User: How does an antibody grip a surface where greasy side chains sit among charges and exposed backbone, each needing a different kind of partner? My target is the alkaline proteinase inhibitor from Yersinia ruckeri.

Target: SSLVLPKVGDLSGQWQLQLNVSGAKICDIELKNTPITPDLIWHASGDTDCLSQLLGSAPQGWRPTPDGIMLTDETGSAVAFFERAQNGYENTLPDDAGVIVLRRVQE

Starting Fv: VH: QVQLVQSGAEVKKPGASVKVSCKAFGYTFTGYNIHWVRQAPGQGLEWVGWINPYNGFTNYAQKFQGRVTMTRDTSISTAYMELSRLRSDDTAVYYCARNGEDFDALGIWGQGTMVTVSS VL: DIQMTQSPSSVSASVGDRVTIACRASESVYKYLNWYQQRPGKAPQLLIYAASNLQSGVPSRFSGSGSGTDFTLTINSLQPEDFATYYCQQGFSSRETFGGGTKLEIK

Model: It has to cover the nonpolar patches while replacing the hydrogen bonds that buried polar groups lose to water. All structures and binding outcomes here are computed, not measured. Numbering runs sequentially along each chain; H: and L: mark the antibody's heavy and light chains, and unprefixed residues are the target's.

User: Is predicted binding worse or better with L:R95S?

Model: Much worse. In CDR-L3, L:R95 only grazes D67 and E83, yet with serine the antibody has no reliable placement. Its positive charge may complement those acids, or the side chain may support the loop.

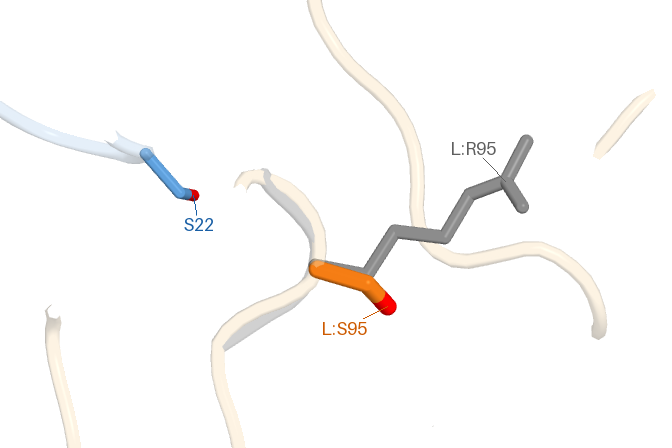
L:R95S with target S22, the parent overlaid on the new pose; the old side chain is gray, the new one orange and the target blue. Throughout, dashed lines are the polar contacts of just the one model drawn; the text goes by what most predictions agree on, which may be fewer bonds.

User: Is the expected effect of H:N55W plus L:S93K on affinity positive, negative, or null?

Model: Strongly negative. H:N55 hydrogen-bonds to the backbone of L55 and V79, and L:S93 rests against P66. The larger replacements may crowd these spots, but the candidate's pose is uncertain and neither mutation can be blamed alone.

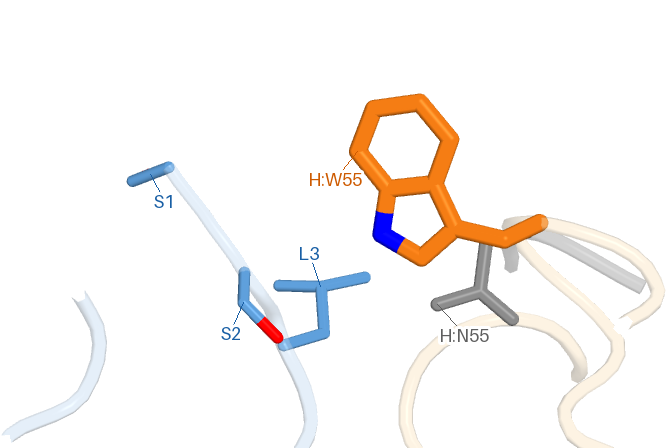
H:N55W with target S1, S2 and L3, the parent overlaid on the new pose.

User: Classify modelled binding with L:G91S as increased, decreased, or unchanged.

Model: Decreased. Either residue bonds to R63 through its backbone. Elsewhere H:D104 gains a salt bridge to R63, but H:N33 and H:N55 lose their bonds to the A78 and L55 backbone, which may outweigh it.

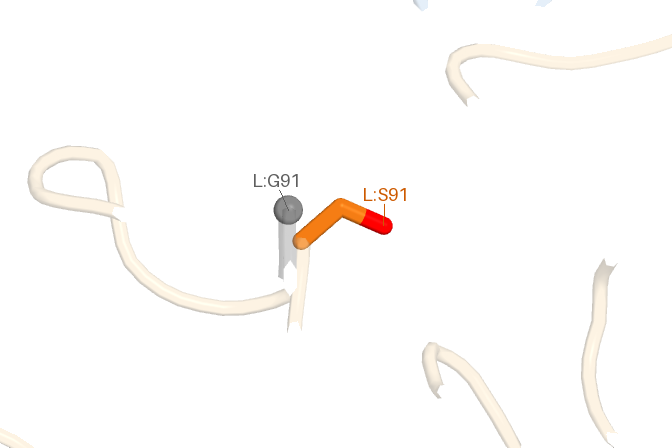
Close-up of L:G91S.

User: True or false: compared with the parent sequence, L:A50W changes predicted binding very little.

Model: False; it deteriorates sharply. L:A50 in CDR-L2 just brushes L40, and the tryptophan candidate finds no convincing fit. There is probably too little room for an indole.

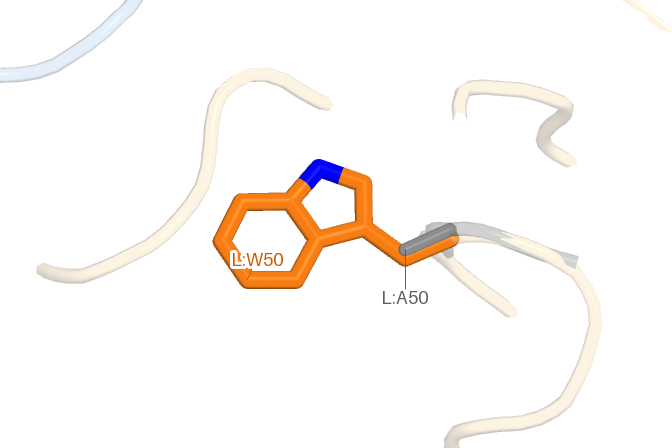
L:A50W, with the parent overlaid on the new pose.

User: Does the L:Y30W candidate hold the target more tightly?

Model: Seemingly not; its predicted grip stays similar, so the starting sequence remains the parent. This CDR-L1 position trades contact with D39 for L5, V8, W42 and P64. CDR-H2 meanwhile loses contacts with L55, G56 and L93, perhaps cancelling the added nonpolar packing.

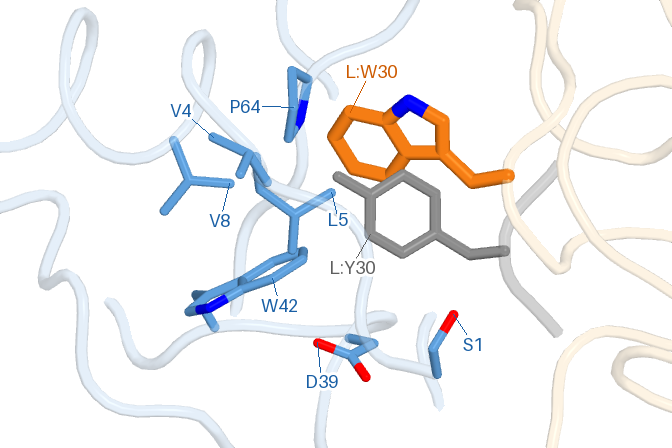
L:Y30W with target L5, V8, D39, W42 and P64.

User: Is binding worse or better with L:S52D and L:G91L?

Model: Far better in the prediction, and this becomes the parent sequence. Light-chain position 52 has no lasting target contact before or after, while L:L91 keeps the backbone bond to R63. The contacts don't explain the gain. Leucine might steady CDR-L3 in a way glycine and serine cannot, but neither mutation is tested alone.

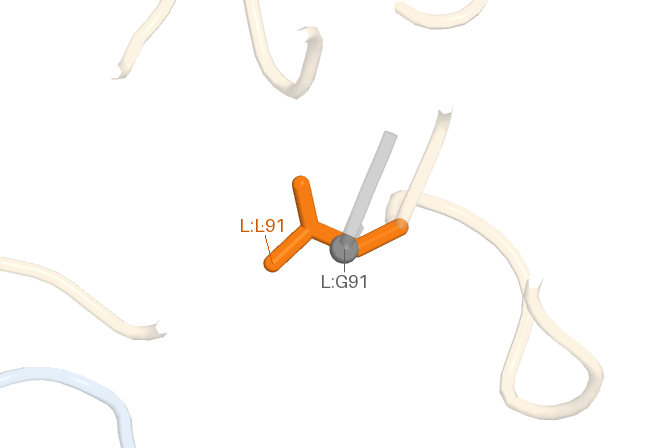
Close-up of L:G91L.

User: Is the effect of H:N55Y with H:D102S on computed affinity positive, negative, or null?

Model: Negative. Tyrosine lies against L55 and L93 but gives up asparagine's bonds to the L55 and V79 backbone. H:S102 skims T75 as the aspartate does, while other CDR-H3 residues lose contacts with S77 and L40. Leaving backbone groups unpartnered is a plausible cost, though either mutation could contribute.

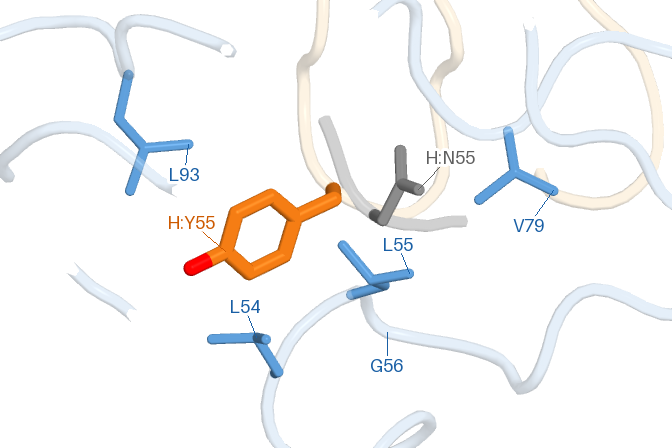
H:N55Y with target L54, L55, G56, V79 and L93.

User: Classify binding with H:F103H and L:F92W as increased, decreased, or unchanged.

Model: Increased, by prediction, and both carry forward. L:W92 keeps the backbone bond to R63 and the packing against L5, T65 and P66, and its larger ring also reaches P64. H:H103 leaves L40 and only skirts T75 and S77. This pair alone cannot show which mutation helps.

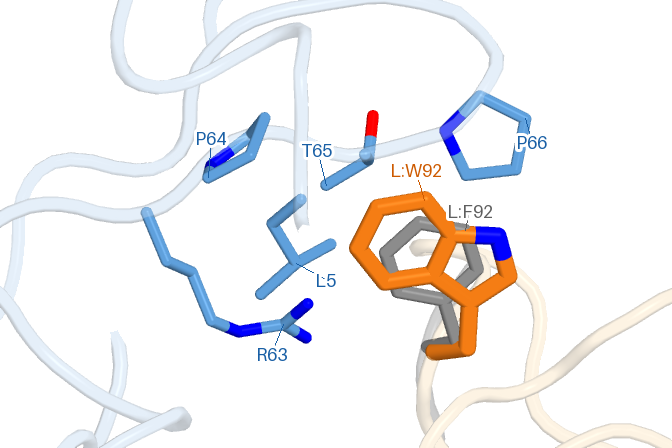
L:F92W with target L5 and R63 through P66.

User: True or false: H:H103F changes the parent sequence's modelled binding very little.

Model: False, narrowly; it improves slightly, and the mutation is kept. Phenylalanine regains L40, a leucine that likely suits it better than polar histidine. With that position restored, L:F92W is the only net change across these two improvements, so it earns the credit in this background.

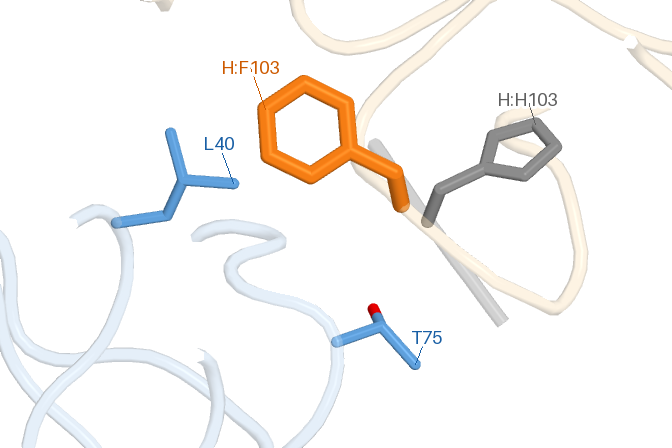
H:H103F with target L40 and T75.

User: Does the H:Y54N candidate hold on more tightly?

Model: Seemingly yes, by a small predicted margin, making it the parent sequence. Asparagine keeps the hydrogen bond to the G56 backbone while shedding tyrosine's packing against G56 and S57, so the ring appears dispensable. H:D104 also gains a bond to S77.

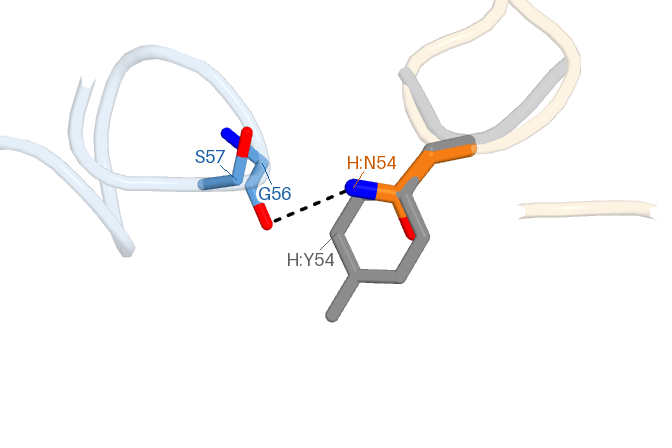
H:Y54N with target G56 and S57.

User: Is expected binding worse or better with L:S93F and L:S94L?

Model: Much worse. These CDR-L3 positions still touch P66 and F81, but leucine cannot reproduce the hydrogen bond from L:S94 to D67. H:D104 also loses its bonds to T75 and S77. Added bulk, the missing hydroxyl or both may be responsible.

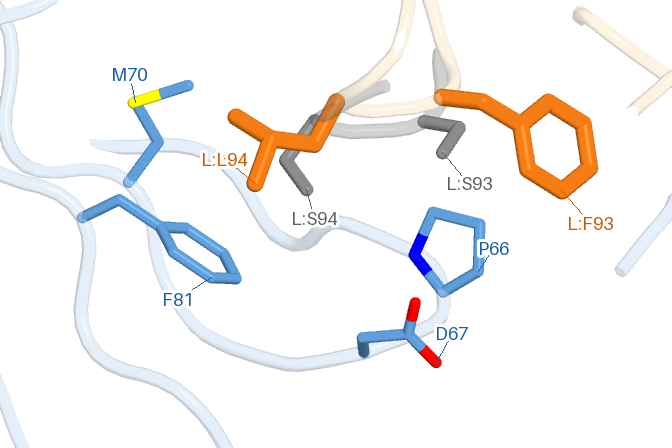
L:S93F and L:S94L with target P66, D67, M70 and F81.

User: Is the effect of L:Q55E plus L:W92F on affinity positive, negative, or null?

Model: Roughly null as computed, so the parent sequence stands. Neither L:Q55 nor L:E55 engages the target steadily. L:F92 loses P64, while L:Y30 and L:S67 pick up bonds to V4 and S1. Those may compensate, so tryptophan's advantage seems to depend on context.

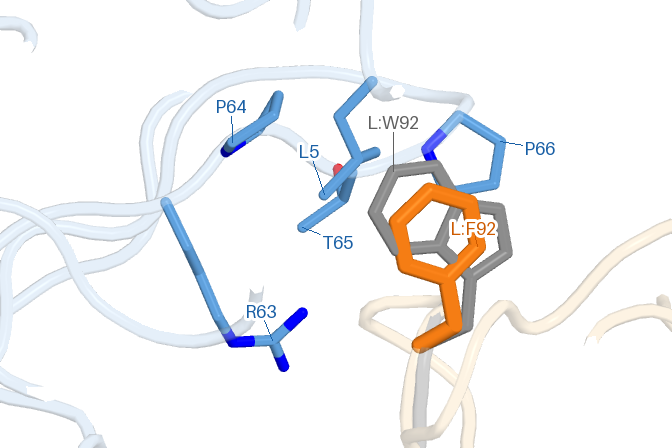
L:W92F with target L5 and R63 through P66.

User: Classify predicted binding with H:F103I and L:S94K as increased, decreased, or unchanged.

Model: Greatly decreased. Isoleucine loses L40 and hardly reaches T75. Lysine stays against F81 but exchanges the D67 hydrogen bond for a salt bridge to E83, and H:D104 loses its bonds to T75 and S77. The new charge pair apparently cannot repay the combined losses.

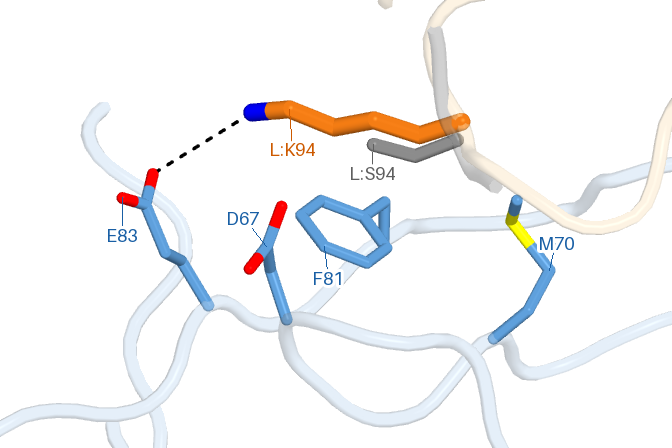
L:S94K with target D67, M70, F81 and E83.

User: True or false: H:N33Q with L:L91M changes computed binding very little.

Model: False; it deteriorates severely. In CDR-H1, H:N33 bonds to the A78 backbone, whereas glutamine merely leans on A78, its amide perhaps carried too far by the extra carbon. L:M91 retains the backbone bond to R63 but might support the loop differently, so the blame is unresolved.

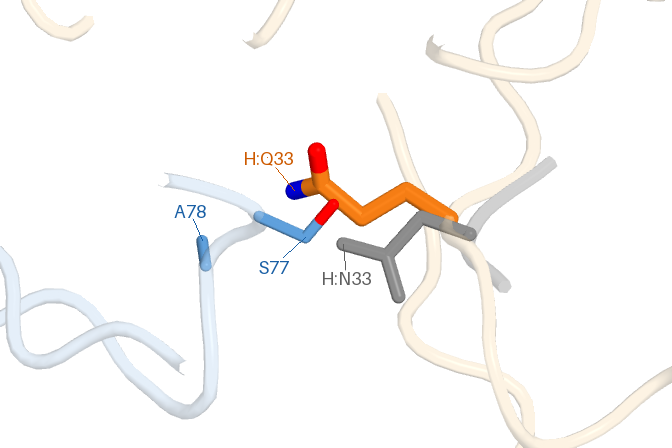
H:N33Q with target S77 and A78.

User: Does the L:Y32K candidate grip more tightly?

Model: Seemingly not; its predicted grip loosens greatly, and no dependable pose emerges. L:Y32 bonds to the L40 backbone and lies against L40 and R63. Lysine lacks both ring and hydroxyl, and its charge may repel R63.

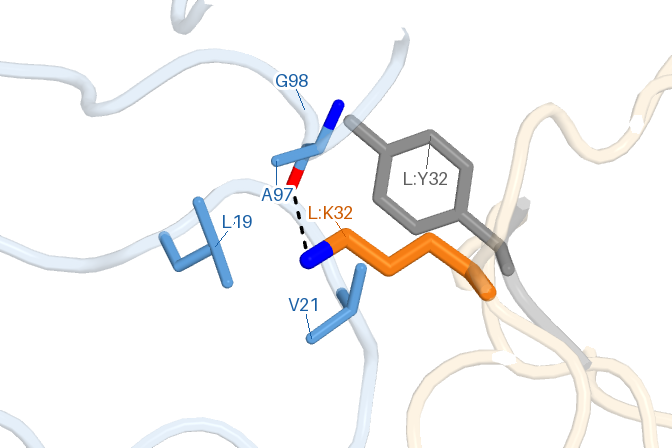
L:Y32K with target L19, V21, A97 and G98, the parent overlaid on the new pose.

User: Is modelled binding worse or better with L:Y30G and L:W92F?

Model: Worse. Both positions let go of L5. L:F92 also loses P64 and T65, keeping P66 and the R63 bond and adding V4. Since L:W92F is tolerated alongside L:Q55E, suspicion falls on removing the L:Y30 ring, alone or in this combination.

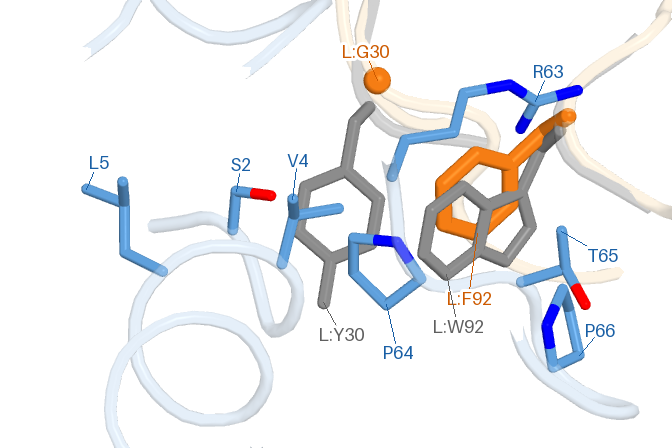
L:Y30G and L:W92F with target V4, L5 and R63 through P66.

User: Is the expected effect of H:D102P plus L:E96L on affinity positive, negative, or null?

Model: About null, and neither is kept. Proline drops a marginal contact with T75, and light-chain position 96 has no steady contact either way. H:D104 loses its bonds to T75 and S77, but H:G100 now bonds to T75 and H:F103 reaches I41, suggesting that CDR-H3 has a comparable alternative arrangement.

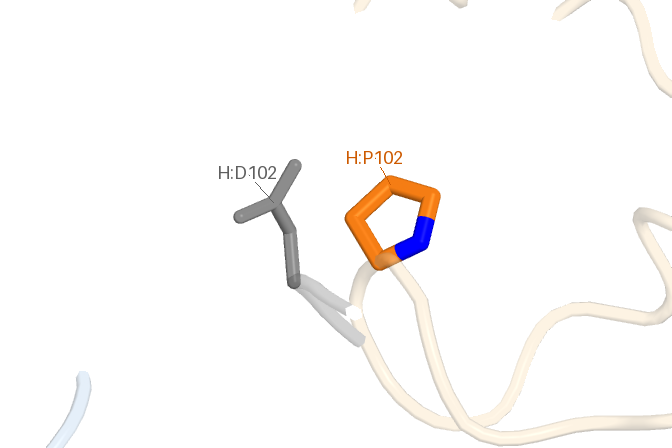
Close-up of H:D102P.

User: Classify predicted binding with L:K31I as increased, decreased, or unchanged.

Model: Essentially unchanged, so L:K31 stays. Lysine only grazes L40, while isoleucine nestles against L3 and L40. Nonpolar contact suits these leucines, but it brings no clear benefit here.

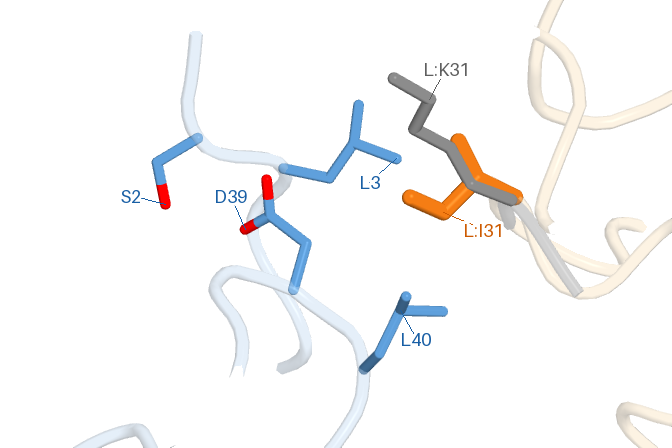
L:K31I with target S2, L3, D39 and L40.

User: Which candidate ranks highest overall?

Model: The one carrying H:Y54N, L:S52D, L:G91L and L:F92W, which is predicted to bind far better than the start, with a confidently modelled interface.

Its sequence: VH: QVQLVQSGAEVKKPGASVKVSCKAFGYTFTGYNIHWVRQAPGQGLEWVGWINPNNGFTNYAQKFQGRVTMTRDTSISTAYMELSRLRSDDTAVYYCARNGEDFDALGIWGQGTMVTVSS VL: DIQMTQSPSSVSASVGDRVTIACRASESVYKYLNWYQQRPGKAPQLLIYAADNLQSGVPSRFSGSGSGTDFTLTINSLQPEDFATYYCQQLWSSRETFGGGTKLEIK

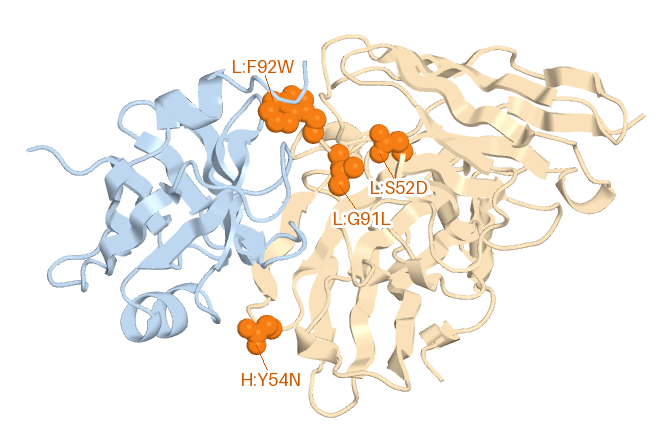
The whole final complex, with the target pale blue, the antibody pale orange and side chains that differ from the start as orange spheres.

User: What does this target want from a binder?

Model: The predictions favor short polar side chains facing its exposed backbone: H:N33 and H:N52 at A78, H:N54 at G56, and H:N55 at L55 and V79. Nearby, H:W50 covers A78, H:F57 covers L55, A80 and L93, and H:N99 and H:D104 bond to S77.

They favor aromatic rings over the other nonpolar patches, with H:F103 and L:Y32 on L40, tyrosine or tryptophan at light-chain position 30 near L5, and L:W92 along P64 to P66, where phenylalanine can sometimes serve. CDR-L3 does best with its backbone bonded to R63, L:L91 accompanied by L:D52 in CDR-L2, small serines beside P66 and D67, and L:R95 retained.

They argue against tryptophan at L:A50, lysine at L:Y32 and serine at light-chain positions 91 or 95. On the less certain evidence of paired mutations, they also disfavor enlarging H:N33, H:N55, L:S93 or L:S94, or stripping the ring from L:Y30. Extra packing or a new salt bridge does not by itself promise better predicted binding, especially when existing hydrogen bonds are lost.